# Nanobody edits against a colicin D immunity protein domain

The target was a colicin D immunity protein domain-containing protein.

Target sequence: MNKRIKLERYILKEYQAKDSQTFLYQLNYEFYFDKEKFSILLNNCNSLAKEYHEFGKSDNYDEVVKSLLAIFEHTLYLFFVHFVENDMFTISNYGKDLTATDVSDYYLQIRDITEKIIL

Starting nanobody, numbered sequentially along the chain: QVQLVESGGGLVQPGGSLRLSCAASGIRLRSVIVGWYRQAPGKQRELVARSFLDLPAIYADSVKGRFTISRDNDKSTVYLQMNSLKPEDTAVYYCNIITSGKRSPRIRRSWGQGTQVTVSS

The predicted pose of the binder on its target:
Amino acid sequence: MNKRIKLERYILKEYQAKDSQTFLYQLNYEFYFDKEKFSILLNNCNSLAKEYHEFGKSDNYDEVVKSLLAIFEHTLYLFFVHFVENDMFTISNYGKDLTATDVSDYYLQIRDITEKIIL
Amino acid sequence: QVQLVESGGGLVQPGGSLRLSCAASGIRLRSVIVGWYRQAPGKQRELVARSFLDLPAIYADSVKGRFTISRDNDKSTVYLQMNSLKPEDTAVYYCNIITSGKRSPRIRRSWGQGTQVTVSS
């Protein structure tokens, strides 16, 4: 119970992208992909999926899963924009500590989580 | 070349409403950060509202619940709906967009020339 609620609040906070210490704020407004923060986000999403499989949907399930999927779709869309829509939005650390292999691996993890989180 | 032109300012009584518009040319708005800032005489420019894609907009605490940022990407226009206006809202309001490119300088900020909003009896 406490674990699931904390994970849900974490996802909703990330989706708001208002706190400058969140992953999505830094991607959106600082143009920086923090790999450590994103790995934590992915791990927390996996843990939340396990909680839902074990204990079922919470009262907040629909809102939280919609927000989680929006974070994922948004992140993937910004990778697309980085490569395709020159001079609109670019990710400052792509080609430095953020590699093409990282991006490919993140997509596979996103796909795996998406399959697990939808009940 | 990006150009931003604000309109819709004016004199309004307390409790009134105004809708500001910002016409953007030379850029597609879909994947850019859009925002409204304001500057009262003798004060620093402050963020009023900011929007990016379909995510929740960010508002200054002083305007939350009264102001709404929106945009029409097909018309390349950004809006600020201002309701329940107070004398403290009196300022020059500026439209802003932010882009990030691959060439230096990577981060580029474009500003309009501003539109005056005056809330007075």

All structures and changes in binding were computed predictions, and none was confirmed by measurement.

## Trial 1: Leu53Thr

Leu53 in the binder's CDR2, which rested against target His74 and Tyr77, was changed to threonine. Predicted binding was essentially unaffected, and the starting design remained the baseline. Thr53 stayed against His74 and formed a hydrogen bond with it, but lost Tyr77. The new polar contact may have offset the lost hydrophobic one.

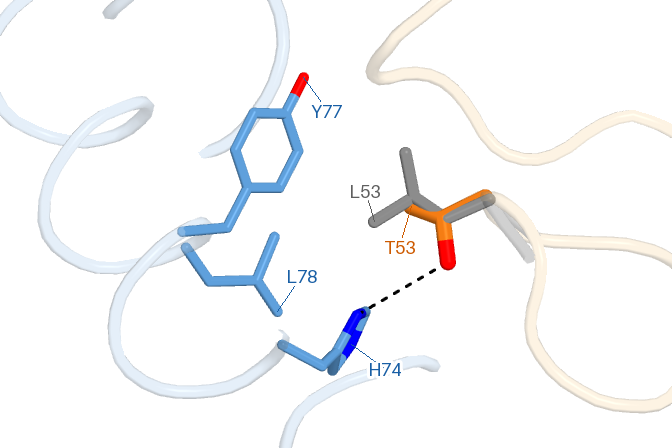
Leu53Thr, with the old side chain in gray, the new one in orange, and target His74, Tyr77 and Leu78 in blue. These views use one predicted model apiece and draw its polar contacts as dashes; only those that persist from model to model count as bonds in the text.

## Trial 2: Arg28Lys, Arg30Ala and Leu55Gly

In CDR1, Arg28 became lysine and Arg30 alanine; they had only grazed target Met88 and Tyr77, respectively. CDR2's Leu55, seated against target Tyr15, Leu24 and His74, became glycine. The computed verdict was strongly detrimental. The binder could not be placed reliably. Removing the leucine's hydrophobic contacts was a plausible cause, though the edits were not separated.

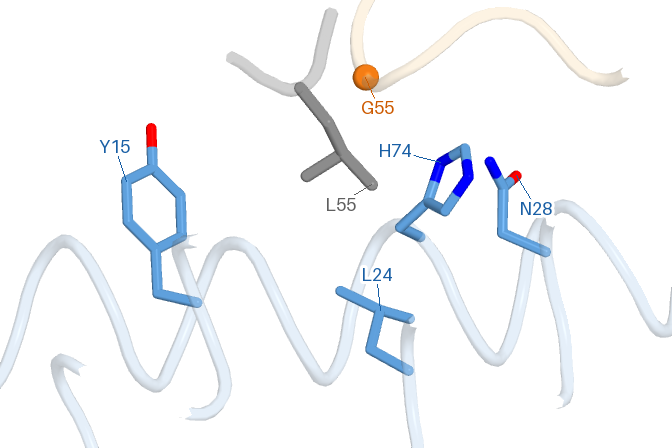
Leu55Gly with target Tyr15, Leu24, Asn28 and His74.

## Trial 3: Lys102Tyr

Tyrosine replaced CDR3's Lys102, which lay along target His82 and Thr90 and hydrogen-bonded to the His82 backbone. The binder's predicted grip was greatly loosened. No dependable bound structure emerged. A rigid aromatic ring may have been unable to follow the path of the slender, flexible lysine.

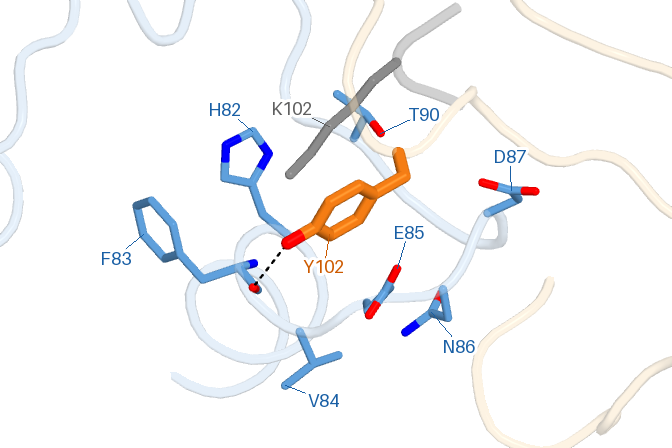
Lys102Tyr with nearby target residues, including His82, Glu85, Asp87 and Thr90.

## Trial 4: Lys102Tyr, Arg103Pro and Arg106Asp

Lys102Tyr was combined with Arg103Pro and Arg106Asp, also in CDR3. Arg103 had formed a salt bridge with target Asp87, while Arg106 had hydrogen-bonded to target Thr90 and touched Ser92. Modelled binding was sharply diminished, and the binder's position was uncertain. The tyrosine alone had already caused a large loss, so the effects of the other edits could not be read.

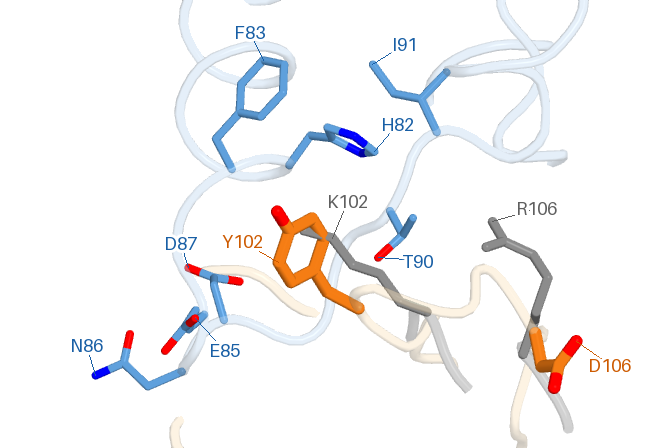
Lys102Tyr and Arg106Asp with target residues including His82, Asp87, Thr90 and Ile91.

## Trial 5: Arg106Glu

The charge of binder Arg106, next to target Thr90 and Ser92, was reversed with glutamate. The prediction judged this inconsequential, and the baseline was retained. Glu106 made no lasting contact with the target, which suggested that the arginine's contacts, including its hydrogen bond, contributed little.

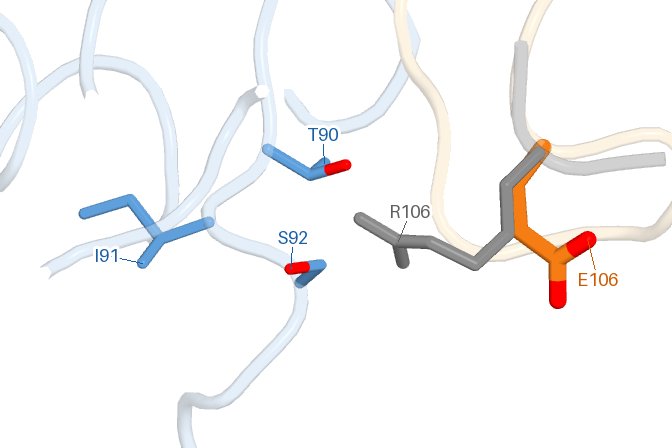
Arg106Glu with target Thr90, Ile91 and Ser92.

## Trial 6: Ser100Gly

CDR3's Ser100 was reduced to glycine. The serine had touched target Phe31, paired its backbone with that of target Met88, Phe89 and Thr90, and hydrogen-bonded to Thr90 through its hydroxyl. The expected hold on the target became far weaker, with no trustworthy model of the complex. Glycine lacks the hydroxyl and makes a backbone more flexible, and either change could have undone the pairing.

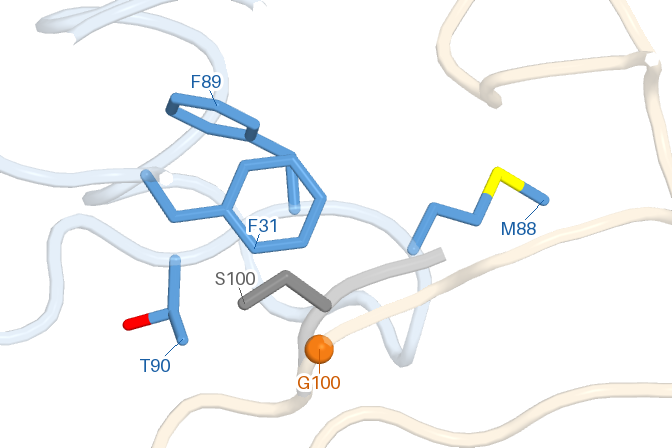
Ser100Gly with target Phe31, Met88, Phe89 and Thr90.

## Trial 7: Ser31Ala

Alanine replaced CDR1's Ser31, which hydrogen-bonded to target Tyr77 and Glu85 and touched Val81. Predicted binding was enhanced, and this variant became the baseline. Ala31 sat against target Val81 and Met88, while the salt bridge to target Asp87 passed from binder Arg103 to Arg108. A methyl group probably suited these nonpolar neighbours better than a hydroxyl, whose hydrogen bonds may not have repaid the cost of shedding water.

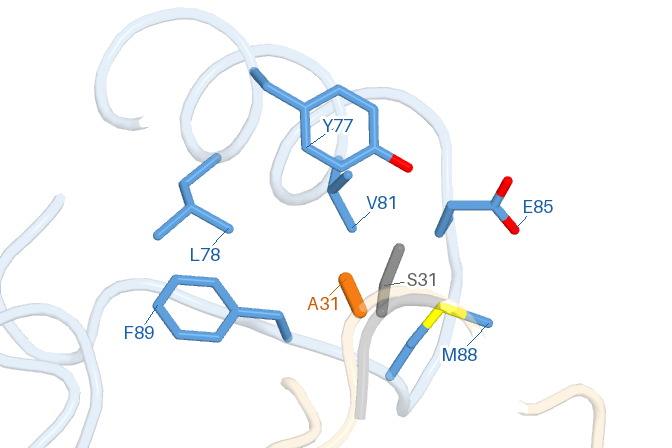
Ser31Ala with target Tyr77, Leu78, Val81, Glu85, Met88 and Phe89.

## Trial 8: Leu55Met, Ile98Arg and Thr99Phe

Binder Leu55, against target Tyr15, Leu24 and His74, became methionine. In CDR3, Ile98, against target Phe31, became arginine, and Thr99, against target Met88, became phenylalanine. The computed verdict was beneficial, and all three edits entered the baseline.

Met55 and Phe99 kept their predecessors' partners, while Arg98 exchanged the Phe31 contact for a hydrogen bond to the backbone of target Tyr29. Binder Ala31 eased away from target Val81, and binder Lys102 from target His82. The new hydrogen bond or fuller coverage of Met88 might have helped, but no single edit could be credited.

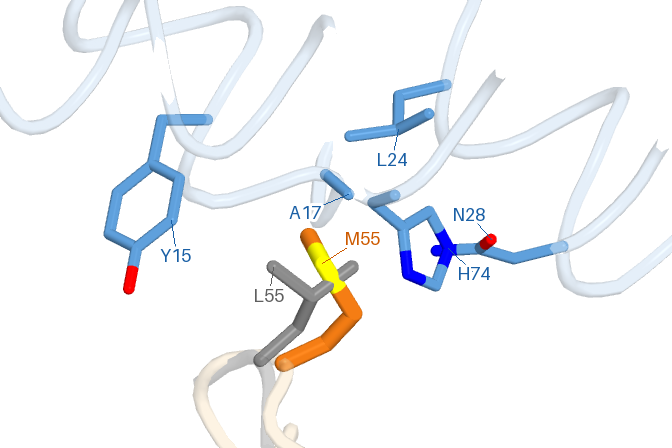
Leu55Met with target Tyr15, Ala17, Leu24, Asn28 and His74.

## Trial 9: Ala31Met, Pro56Phe and Gly101Asn

The binder was altered in every CDR by Ala31Met, Pro56Phe and Gly101Asn. Ala31 had lightly brushed target Val81, Met88 and Phe89, Pro56 had rested on target Tyr15 and Gln16, and the Gly101 backbone had hydrogen-bonded to target Thr90. The predicted grip was much loosened, and no reliable arrangement was found. Each edit added bulk, so crowding at any of these sites was possible.

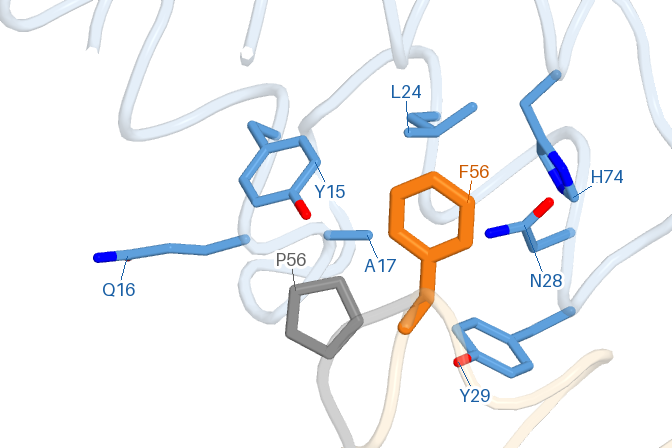
Pro56Phe with target residues including Tyr15, Gln16, Leu24 and His74.

## Trial 10: Ser104Thr

Ser104 in CDR3, which had no persistent contact with the target, became threonine. Modelled binding was about the same, and the edit was not kept. Thr104 likewise found no partner, so its extra methyl group probably lay outside the interface.

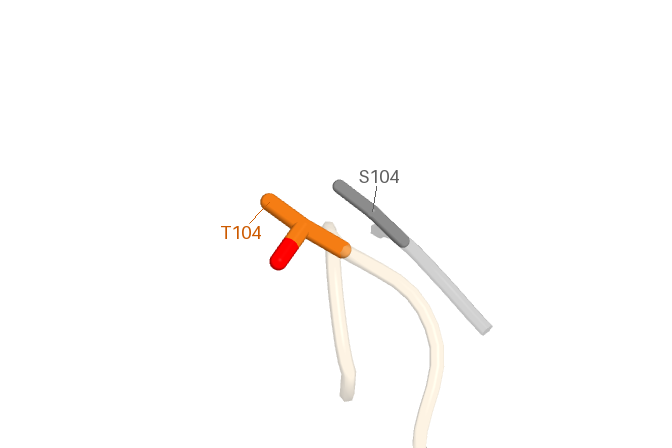
Ser104Thr, with no target residue near enough to be drawn.

## Trial 11: Phe52Gln

Glutamine replaced CDR2's Phe52, whose ring nestled among target Asn28, Tyr29, His74, Leu78 and Phe89. The prediction found this highly detrimental. Gln52 retained only Asn28, and the hydrogen bond from binder Gly101 to target Thr90 disappeared. A polar amide was probably a poor match for this largely aromatic and aliphatic pocket.

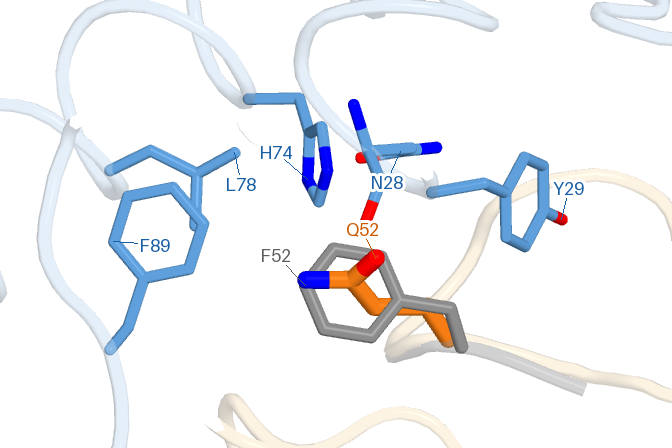
Phe52Gln with target Asn28, Tyr29, His74, Leu78 and Phe89.

## Trial 12: Pro56Phe

Binder Pro56, against target Tyr15 and Gln16, was changed to phenylalanine on its own. The computed hold on the target was greatly weakened, and the complex could not be modelled with confidence. This edit was therefore enough to produce a loss like that in trial 9. The larger ring may not have fitted, or CDR2 may have depended on proline's constrained backbone.

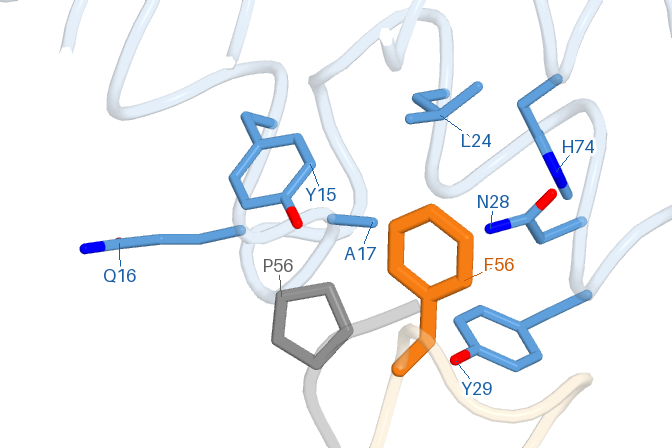
Pro56Phe near target residues including Tyr15, Gln16, Ala17 and Tyr29.

## Trial 13: Phe99Arg

Binder Phe99, lying against target Met88, became arginine. Expected binding was largely unaffected, so phenylalanine stayed. Arg99 kept the Met88 contact, touched target Asp87 and hydrogen-bonded to its backbone, while binder Ala31 settled against Met88. Arginine's long aliphatic stem could plausibly stand in for the ring, and the added contacts brought no evident net gain.

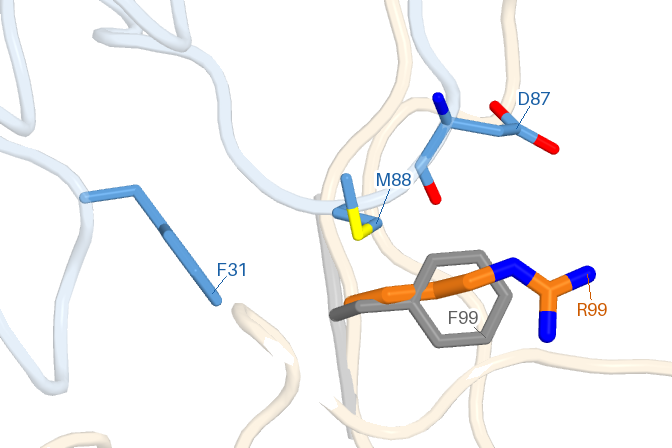
Phe99Arg with target Phe31, Asp87 and Met88.

## Trial 14: Phe52Ile

Isoleucine replaced binder Phe52 in the pocket formed by target Asn28, Tyr29, His74, Leu78 and Phe89. The computed verdict was neutral, leaving the baseline unchanged. Ile52 reached only Asn28 and Phe89, but binder Arg50 gained a hydrogen bond to target Tyr25, and binder Ala31 regained target Val81. The contrast with glutamine suggested that hydrophobicity mattered more here than aromaticity, although the gains elsewhere may have compensated.

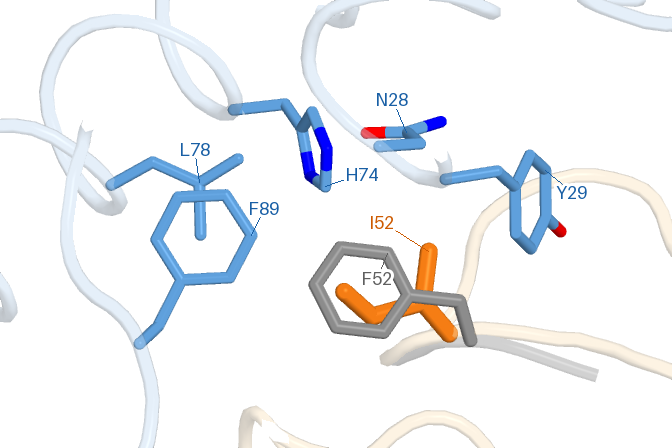
Phe52Ile with target Asn28, Tyr29, His74, Leu78 and Phe89.

## Trial 15: Arg50Gly

CDR2's Arg50, which leaned on target Tyr29, was cut back to glycine. The binder's predicted grip was loosened. Gly50 had no stable contact with the target, so the loss probably came from leaving part of the Tyr29 ring uncovered.

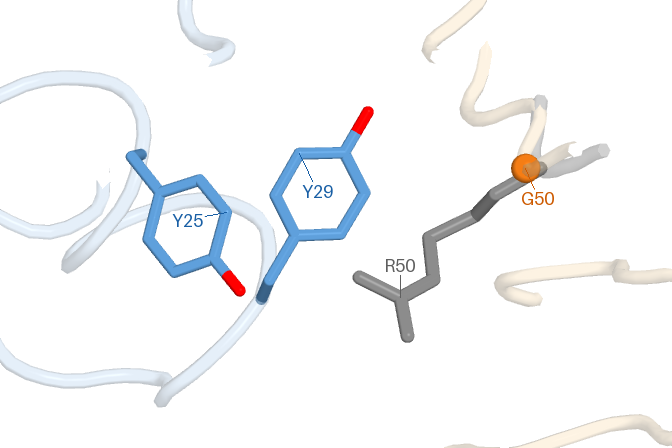
Arg50Gly with target Tyr25 and Tyr29.

## Trial 16: Ile58Lys

Lysine replaced CDR2's Ile58, which lay against target Lys18 and Tyr29. Modelled binding was severely diminished. Lys58 lost Tyr29 and only skimmed Lys18, and binder Gly101 lost its hydrogen bond to target Thr90. Giving up hydrophobic contact while placing a positive charge beside a target lysine was the likely cause.

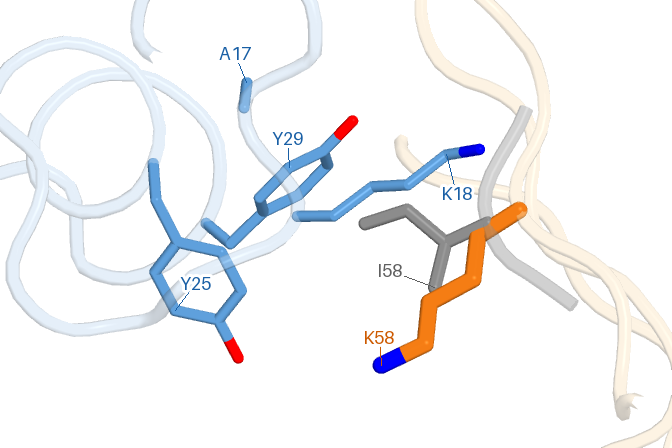
Ile58Lys with target Ala17, Lys18, Tyr25 and Tyr29.

## Trial 17: Ile33Met

CDR1's Ile33, in contact with the rings of target Tyr29 and Phe31, became methionine. The predicted effect was strongly detrimental. Met33 kept Tyr29 but lost Phe31, and binder Ser100 and Gly101 lost backbone hydrogen bonds to target Thr90. Hydrophobicity alone was apparently insufficient: isoleucine's compact, branched shape may have helped seat the neighbouring CDR3.

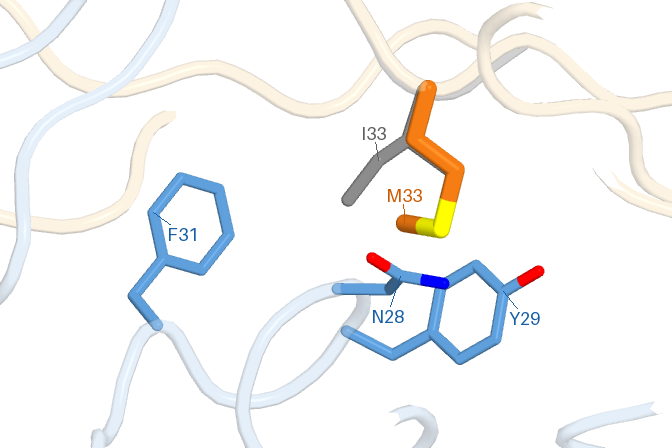
Ile33Met with target Asn28, Tyr29 and Phe31.

## Trial 18: Arg50Gly, Phe52Tyr and Ile107Pro

Binder Arg50, on target Tyr29, became glycine, and binder Phe52, in the pocket lined by target Leu78 and Phe89, became tyrosine. CDR3's Ile107, on target Phe31, became proline. The expected grip was far looser.

The binder adopted a different pose, with Tyr52 against target Ala17, Leu24 and His74 and hydrogen-bonded to the Tyr15 backbone. Gly50 scarcely reached target Tyr29, and Pro107 only brushed target Asp87 and Met88. Arg50Gly alone had done less harm, so a hydroxyl in the pocket or a proline in CDR3 may have added to the loss.

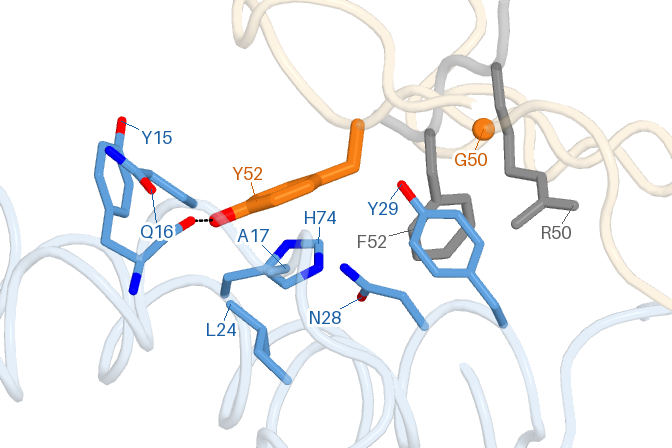
Phe52Tyr and Arg50Gly with target residues including Tyr15, Ala17, Leu24, Tyr29 and His74.

## Trial 19: Arg50Lys

Binder Arg50, resting on target Tyr29, was exchanged for lysine. Predicted binding was enhanced, and the edit joined the baseline. Lys50 preserved the Tyr29 contact that glycine had lost and added a hydrogen bond to target Tyr25. With the charge unchanged, the gain probably reflected a better fit of the smaller amino group beside these tyrosines.

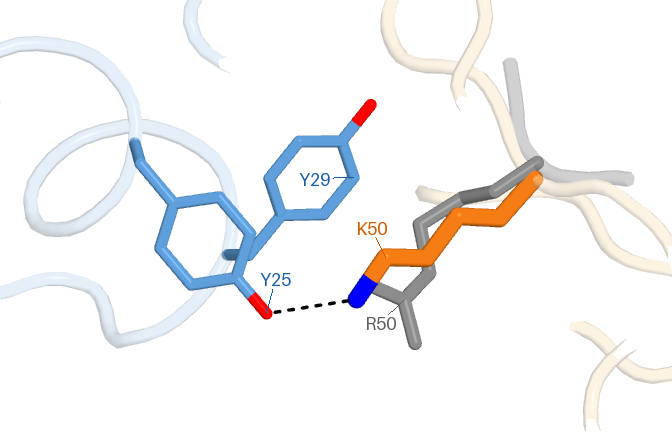
Arg50Lys with target Tyr25 and Tyr29.

## Ser31Ala, Arg50Lys, Leu55Met, Ile98Arg and Thr99Phe together

The best design was the baseline after trial 19: QVQLVESGGGLVQPGGSLRLSCAASGIRLRAVIVGWYRQAPGKQRELVAKSFLDMPAIYADSVKGRFTISRDNDKSTVYLQMNSLKPEDTAVYYCNIRFSGKRSPRIRRSWGQGTQVTVSS

It was predicted to bind far better than the starting nanobody, and its interface was modelled with confidence.

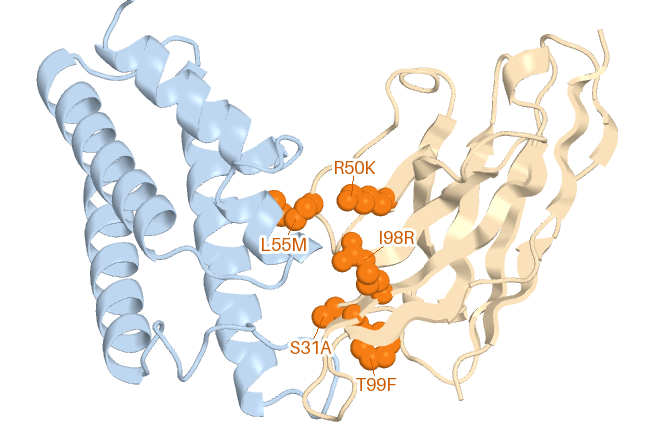
The whole final complex, with the target in pale blue, the binder in pale orange and the side chains that differ from the start as orange spheres.

The predictions favored a closely fitted hydrophobic surface around target Tyr29 and Phe31. On the binder, this meant branched Ile33, uncharged Ile58 beside target Lys18, and phenylalanine or isoleucine at position 52. Lysine was the best residue tried at position 50, where it reached target Tyr25. Binder Pro56 was favored against target Tyr15 and Gln16, as was Ser100 for pairing CDR3 with the target backbone at Phe89 and Thr90.

Alanine was preferred to serine at binder position 31, and Met55, Arg98 and Phe99 were favored as a group. Positions 53, 99, 104 and 106 tolerated the single replacements tried. The predictions argued against glycine at 50 or 100, glutamine at 52, lysine at 58, methionine at 33, and bulky aromatic rings at 56 or 102.